# Substitutions in a minibinder against a Caldicoprobacter TIGR00299 family protein

The binder covers a patch of this TIGR00299 family protein formed by β-strands, a loop and the C-terminal helix, where hydrophobic side chains lie among lysines and acidic residues. It is a 66-residue helical minibinder that faces the patch mainly with its first and third helices.

Target: MKVIETNIDDMSGEFLGFLMELLLQHNALDVWYTPIYMKKNRPGVKVSVLCHPQDQEKLEDILLRETTTLGVRSYSAFRKTLQRQWIKVSTRYGYIRIKVAYGDGVFKAAPEYEDCRLASRTYGVSLREIYDEAMQEFSKLDIKLKVLESNV

Starting binder: SNFEDELFALLIRLVVKLQDGESEEEIQKIEDEIMKLVESYGDDEGLKELVKEVMKDIREFAAKNR

Predicted starting complex, target first:
């Protein structure tokens, strides 16, 4: 992956908002702004764009065209990610997906927020109650996996 | 450990395949893959039996939550 950066001290929030939308529309994987102090203590913004290498030139051209910058810099970034799977649990409020993330001796699980939010609205039940029931059902599997983990 | 990570990845895949309603043939293939992994770790009969019980529990979990 590539990160493309430039520092800007003379663009309004309106133009920065438009810039973010434009970069995302042209296949940026992520766009973020970091408040910074530039030379002579001028307040500014660092624009950062995450992309695949094949999109780098296009995104750099957008930054050069749409901002006042005279140049952009880039560097390679490497990602360590957990594997992810969805499993589902049955609750009184329907099926709730559980996102399971694992690898490198790490195991994490959480209910999918959108499933819980929809169930909360549909049944008039607190988000917490839906989360708790989904995790209680998942725990029946999790307990078995933890017993196995302690024996390997 | 690589063994622990691989075992858990296969067990989670088993849950997913069961919930997706894959054929018993496809389920047996991944269960066999799990047991081959366990056998490659060593001759631990206790671990083999524990993994078989966990796979049985996974089938029950998936059936209840299908």
């Amino acid at each position: 992956m590539k990160v493309i950066e430039t520092n800007i001290d003379d663009m309004s929030g309106e133009f920065l908002g438009f810039l973010m939308e434009l970069l995302l529309q042209h296949n940026a994987l992520d766009v973020w702004y970091t408040p910074i102090y530039m030379k002579k203590n001028r307040p500014g913004v660092k624009v950062s764009v995450l992309c695949h290498p094949q999109d780098q030139e296009k995104l750099e051209d957008i930054l050069l065209r749409e901002t006042t910058t005279l140049g952009v810099r880039s560097y390679s970034a490497f990602r360590k990610t957990l594997q992810r799977q969805w499993i589902k649990v049955s609750t009184r409020y329907g099926y709730i997906r559980i996102k399971v993330a694992y690898g490198d001796g790490v195991f994490k699980a959480a209910p999918e927020y959108e499933d819980c939010r929809l169930a909360s609205r549909t049944y008039g039940v607190s988000l917490r109650e839906i989360y708790d029931e989904a995790m209680q059902e998942f725990s029946k599997l999790d307990i078995k996996l933890k017993v196995l983990e302690s024996n390997v | 450990s690589n063994f622990e990570d691989e075992l858990f990845a296969l067990l989670i895949r088993l849950v997913v395949k069961l919930q997706d309603g894959e054929s018993e043939e496809e389920i047996q293939k991944i269960e066999d893959e799990i047991m081959k992994l366990v056998e490659s770790y060593g001759d631990d009969e206790g671990l083999k039996e524990l993994v078989k019980e966990v796979m049985k529990d996974i089938r029950e979990f998936a059936a209840k939550n299908r």

All structures and binding changes here come from computation, not measurement. Each variant adds one substitution to the incumbent, the best design so far, and is compared with it.

## D57E

In terms of predicted binding, D57E is a step backward from the incumbent. Asp57, on the binder's third helix, forms a salt bridge with the target's Lys144. Glutamate still touches that lysine but loses the bridge, perhaps because its extra methylene misplaces the carboxylate.

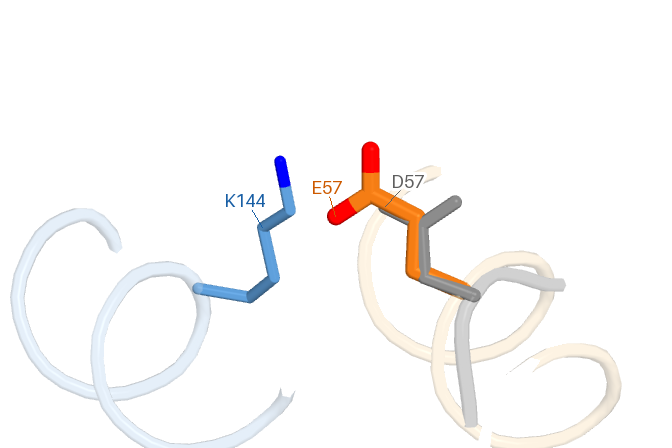
D57E beside the target's Lys144, with the old side chain in gray, the new one in orange and target residues in blue. Here and below, any dashes link polar atoms that lie close in one sampled model; the text counts only contacts that most of the models share.

## F61L

The F61L substitution is predicted to compromise affinity for the target. Phe61, also on the third helix, lies against the target's Ile87, Val89 and Leu141, spanning strand and helix. Leucine touches only Lys140 and Leu141 on the helix, which suggests it is too small to fill the space.

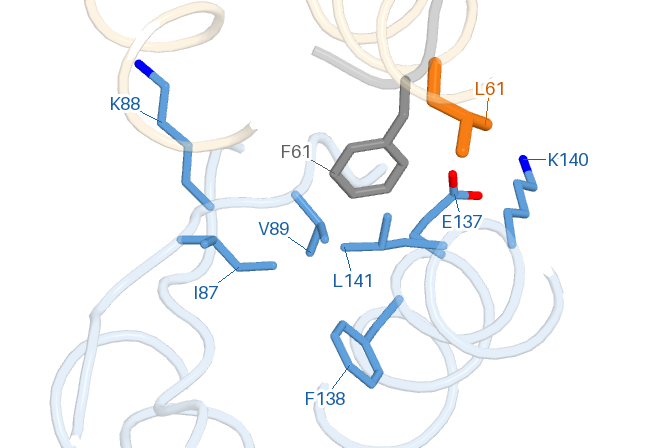
F61L with the target's Ile87, Val89, Lys140, Leu141 and nearby residues.

## E4F

What E4F produces in the model is essentially unaltered binding. Glu4, early in the binder's first helix, touches the target's Val152 and sits near the like-charged Glu149. Phenylalanine removes that charge and contacts both residues, while the binder's Phe8 shifts from the target's helix toward its strands. The changes may offset one another, and Glu4 stays.

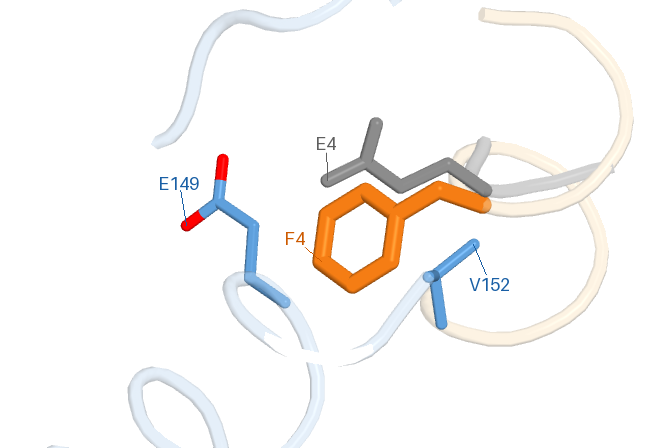
E4F with the target's Glu149 and Val152.

## K64R

Carrying K64R, the binder is predicted to bind much as the incumbent does. Lys64, near the end of the third helix, is close to the target's positive Lys140. Arginine adds a salt bridge to the target's Glu137 but keeps that unfavorable neighbor. An exposed bridge may be worth little in competition with water, and Lys64 stays.

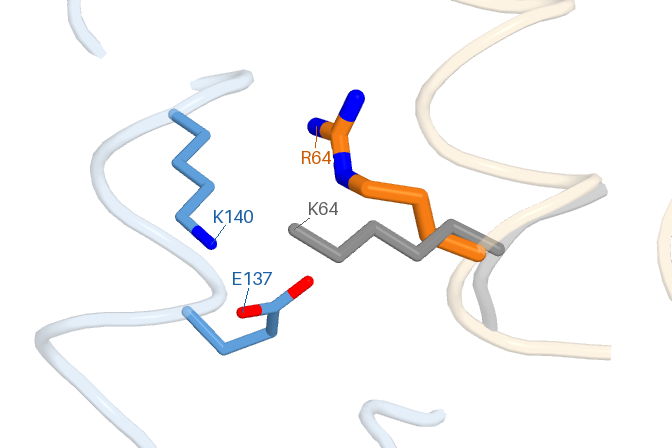
K64R with the target's Glu137 and Lys140.

## F61V

The modelled F61V complex holds together far less tightly than the incumbent's. Of the target residues that Phe61 reaches, valine keeps only Leu141, and the binder's Ile12 also loses the target's Val100 and Phe107. Valine is smaller than leucine and less suited to a helix, which could explain the steeper drop.

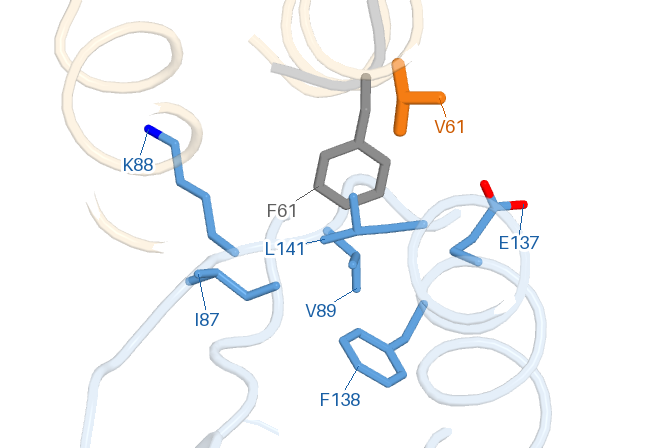
F61V with the target's Ile87, Val89, Leu141 and nearby residues.

## V51A

Think of V51A as a neutral substitution for predicted binding. Val51, on the binder's third helix, touches the target's Leu148, and alanine still does. Some first-helix contacts rearrange, but valine's extra methyl groups appear to add little. The incumbent is unchanged.

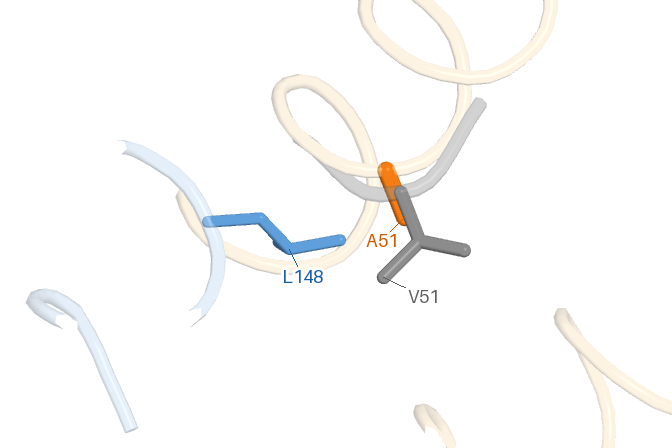
V51A with the target's Leu148.

## F61H

As far as predicted binding goes, F61H is a large step backward. Histidine gives up Phe61's contacts with the target's Ile87, Val89 and Leu141 and touches only Lys140. The binder's Asp57 also loses its salt bridge. A ring alone is evidently not enough, and this small, polar one probably suits the hydrophobic site poorly.

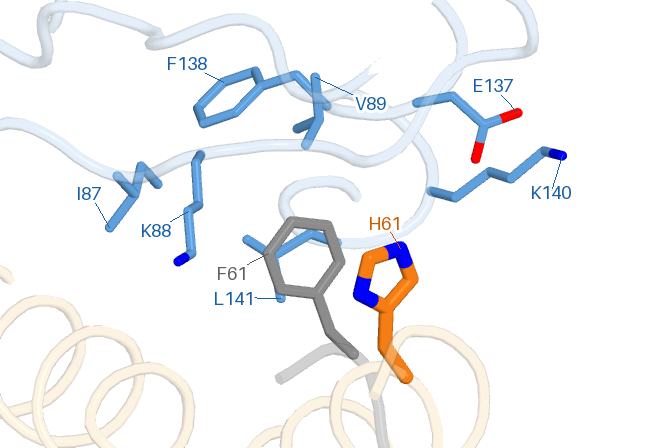
F61H with the target's Ile87, Val89, Lys140, Leu141 and nearby residues.

## V16A

The V16A substitution is expected to leave affinity about where it is. On the binder's first helix, either side chain reaches the target's Gln85, so bulk seems unimportant here. The binder's Phe61 loses the target's Ile87 and Val89 at no evident cost, a warning that those contacts cannot fully explain the position 61 results. Val16 stays.

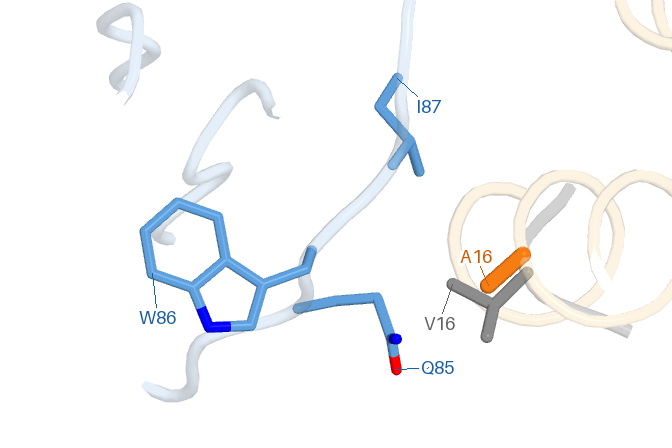
V16A with the target's Gln85, Trp86 and Ile87.

## Q19F

What Q19F produces is much weaker predicted binding. Gln19, late in the binder's first helix, touches the target's Lys88 and hydrogen-bonds to its backbone. Phenylalanine adds contact with Ile87 but cannot make that bond, likely leaving a backbone polar group without a partner. Farther away, the binder's Asp5 loses its hydrogen bond to the target's Asp104 backbone.

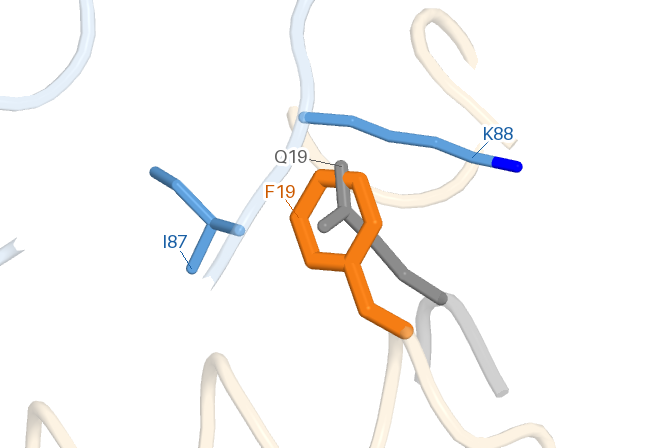
Q19F with the target's Ile87 and Lys88.

## N65I

With N65I, the binder is probably no stronger or weaker than the incumbent in the model. Asn65, at the end of the third helix, touches the target's Val89 and hydrogen-bonds to Glu137 and the Ser90 backbone. Isoleucine loses those bonds but lies along Lys88, Val89, Ser90 and Tyr95, and its own backbone bonds to Tyr95. This looks like an even trade, so Asn65 stays.

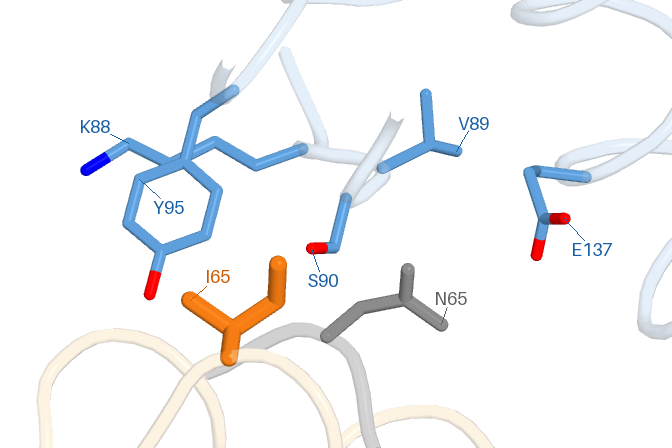
N65I with the target's Lys88, Val89, Ser90, Tyr95 and Glu137.

## N65W

The N65W complex is computed to be less tightly bound than the incumbent's. Tryptophan also forfeits asparagine's hydrogen bonds, but touches only the target's Lys88 and Tyr95. The backbone bond from the binder's Arg66 to Tyr95 goes too. The indole may be too bulky to settle against the strand as isoleucine does.

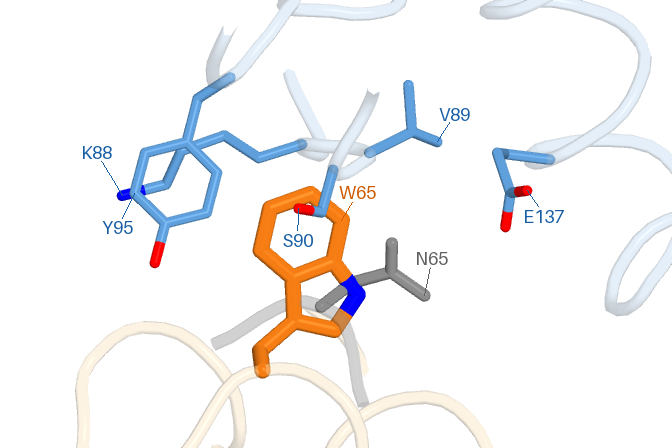
N65W with the target's Lys88, Val89, Ser90, Tyr95 and Glu137.

## L50F

Count L50F as a downgrade to predicted binding. Leu50, on the binder's third helix, nestles against the target's Val147, Leu148 and Asn151. Phenylalanine loses Asn151, and the binder's Leu47 comes away from the target's Val152. A flat, rigid ring seems to fit this end of the target helix less well.

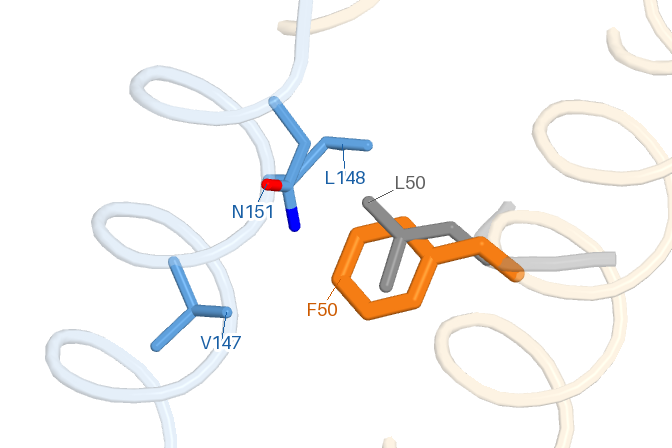
L50F with the target's Val147, Leu148 and Asn151.

## F61W

For predicted binding, F61W is an improvement over the incumbent. Tryptophan keeps the target's Val89 and Leu141, trades Ile87 for Lys140, and hydrogen-bonds to the Glu137 backbone, presumably through its indole NH. It plausibly succeeds by combining the large hydrophobic surface that leucine, valine and histidine lack with a well-placed donor. This variant becomes the incumbent.

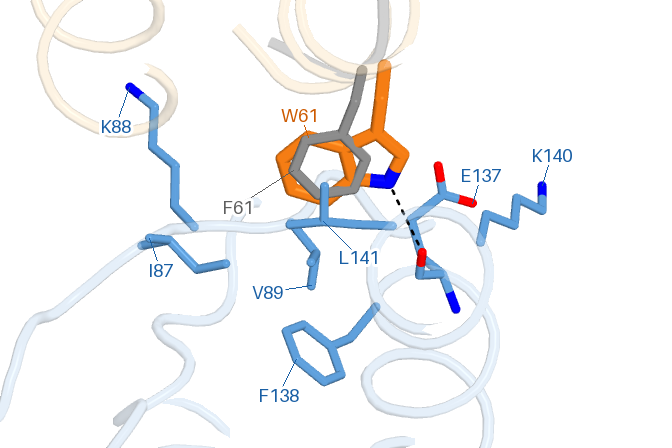
F61W with the target's Val89, Glu137, Lys140, Leu141 and nearby residues.

## E4L

The E4L substitution, added on top of F61W, boosts predicted affinity. In this background the binder's Glu4 touches only the target's Val152. Leucine reaches Glu149 as well, while the binder's Tyr41 gains contact with Val152 and its Asp5 with the target's Asp104. Charge removal alone is an unlikely explanation, since E4F was neutral. Leucine may fit better, though the two were tested in different backgrounds. E4L is carried forward.

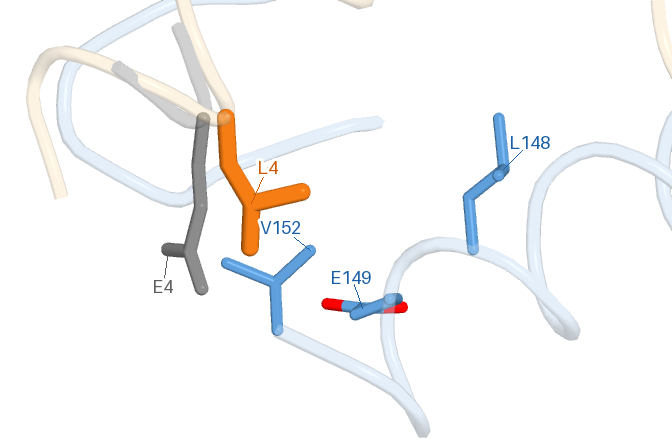
E4L with the target's Leu148, Glu149 and Val152.

## I12V

What I12V yields is roughly unchanged predicted binding. Ile12, midway along the binder's first helix, meets the target's Gln85, Val100, Tyr102 and Phe107. The shorter valine keeps only Gln85 and Tyr102, so the contacts do not explain why the loss costs so little. Ile12 stays.

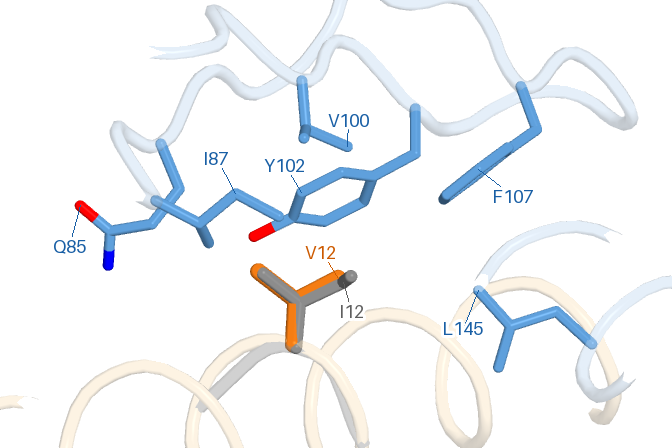
I12V with the target's Gln85, Val100, Tyr102, Phe107 and nearby residues.

## Q19R

Carrying Q19R, the binder is expected to bind far more weakly than the incumbent. Arginine still touches the target's Lys88, but hydrogen-bonds to the backbone of Trp86 instead. It also brings a positive charge near that lysine. Both Q19R and Q19F lose glutamine's bond to the Lys88 backbone, which suggests that this particular bond matters.

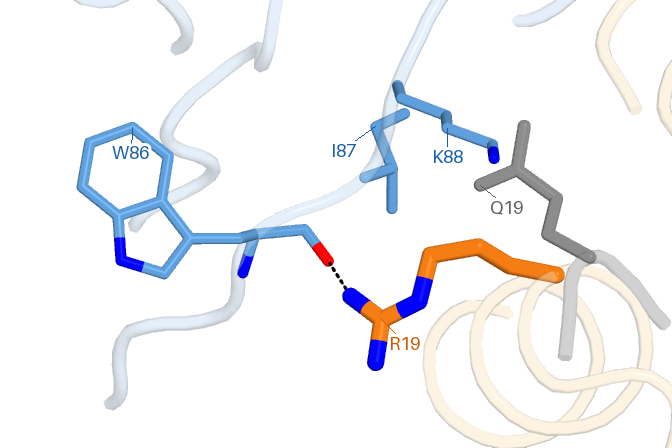
Q19R with the target's Trp86, Ile87 and Lys88.

## The resulting design

The best design overall carries F61W and E4L. It is predicted to bind far better than the starting binder, and its interface is modelled with confidence.

Final binder: SNFLDELFALLIRLVVKLQDGESEEEIQKIEDEIMKLVESYGDDEGLKELVKEVMKDIREWAAKNR

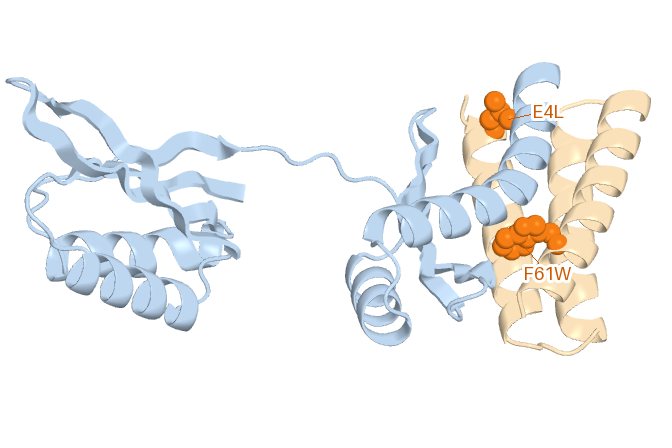
The whole final complex, with the target in pale blue, the binder in pale orange and the side chains changed by E4L and F61W as orange spheres.

## What this target wants from a binder

The predictions favor a large aromatic residue at binder position 61, between the target's Val89 and Leu141, with tryptophan the best of those tried. They favor glutamine at 19 for the Lys88 backbone and aspartate at 57 for Lys144. Near the target's C-terminus, they prefer leucine at both 4 and 50.

Binder positions 12, 16 and 51 tolerate the smaller hydrophobic residues tried, while 64 accepts arginine and 65 accepts isoleucine, all without predicted gain.

The predictions argue against smaller or more polar rings and aliphatic residues at 61, phenylalanine or arginine at 19, glutamate at 57, and bulky aromatics at 50 or 65. Added bulk or a new polar bond seems to help only where it suits the local shape and chemistry.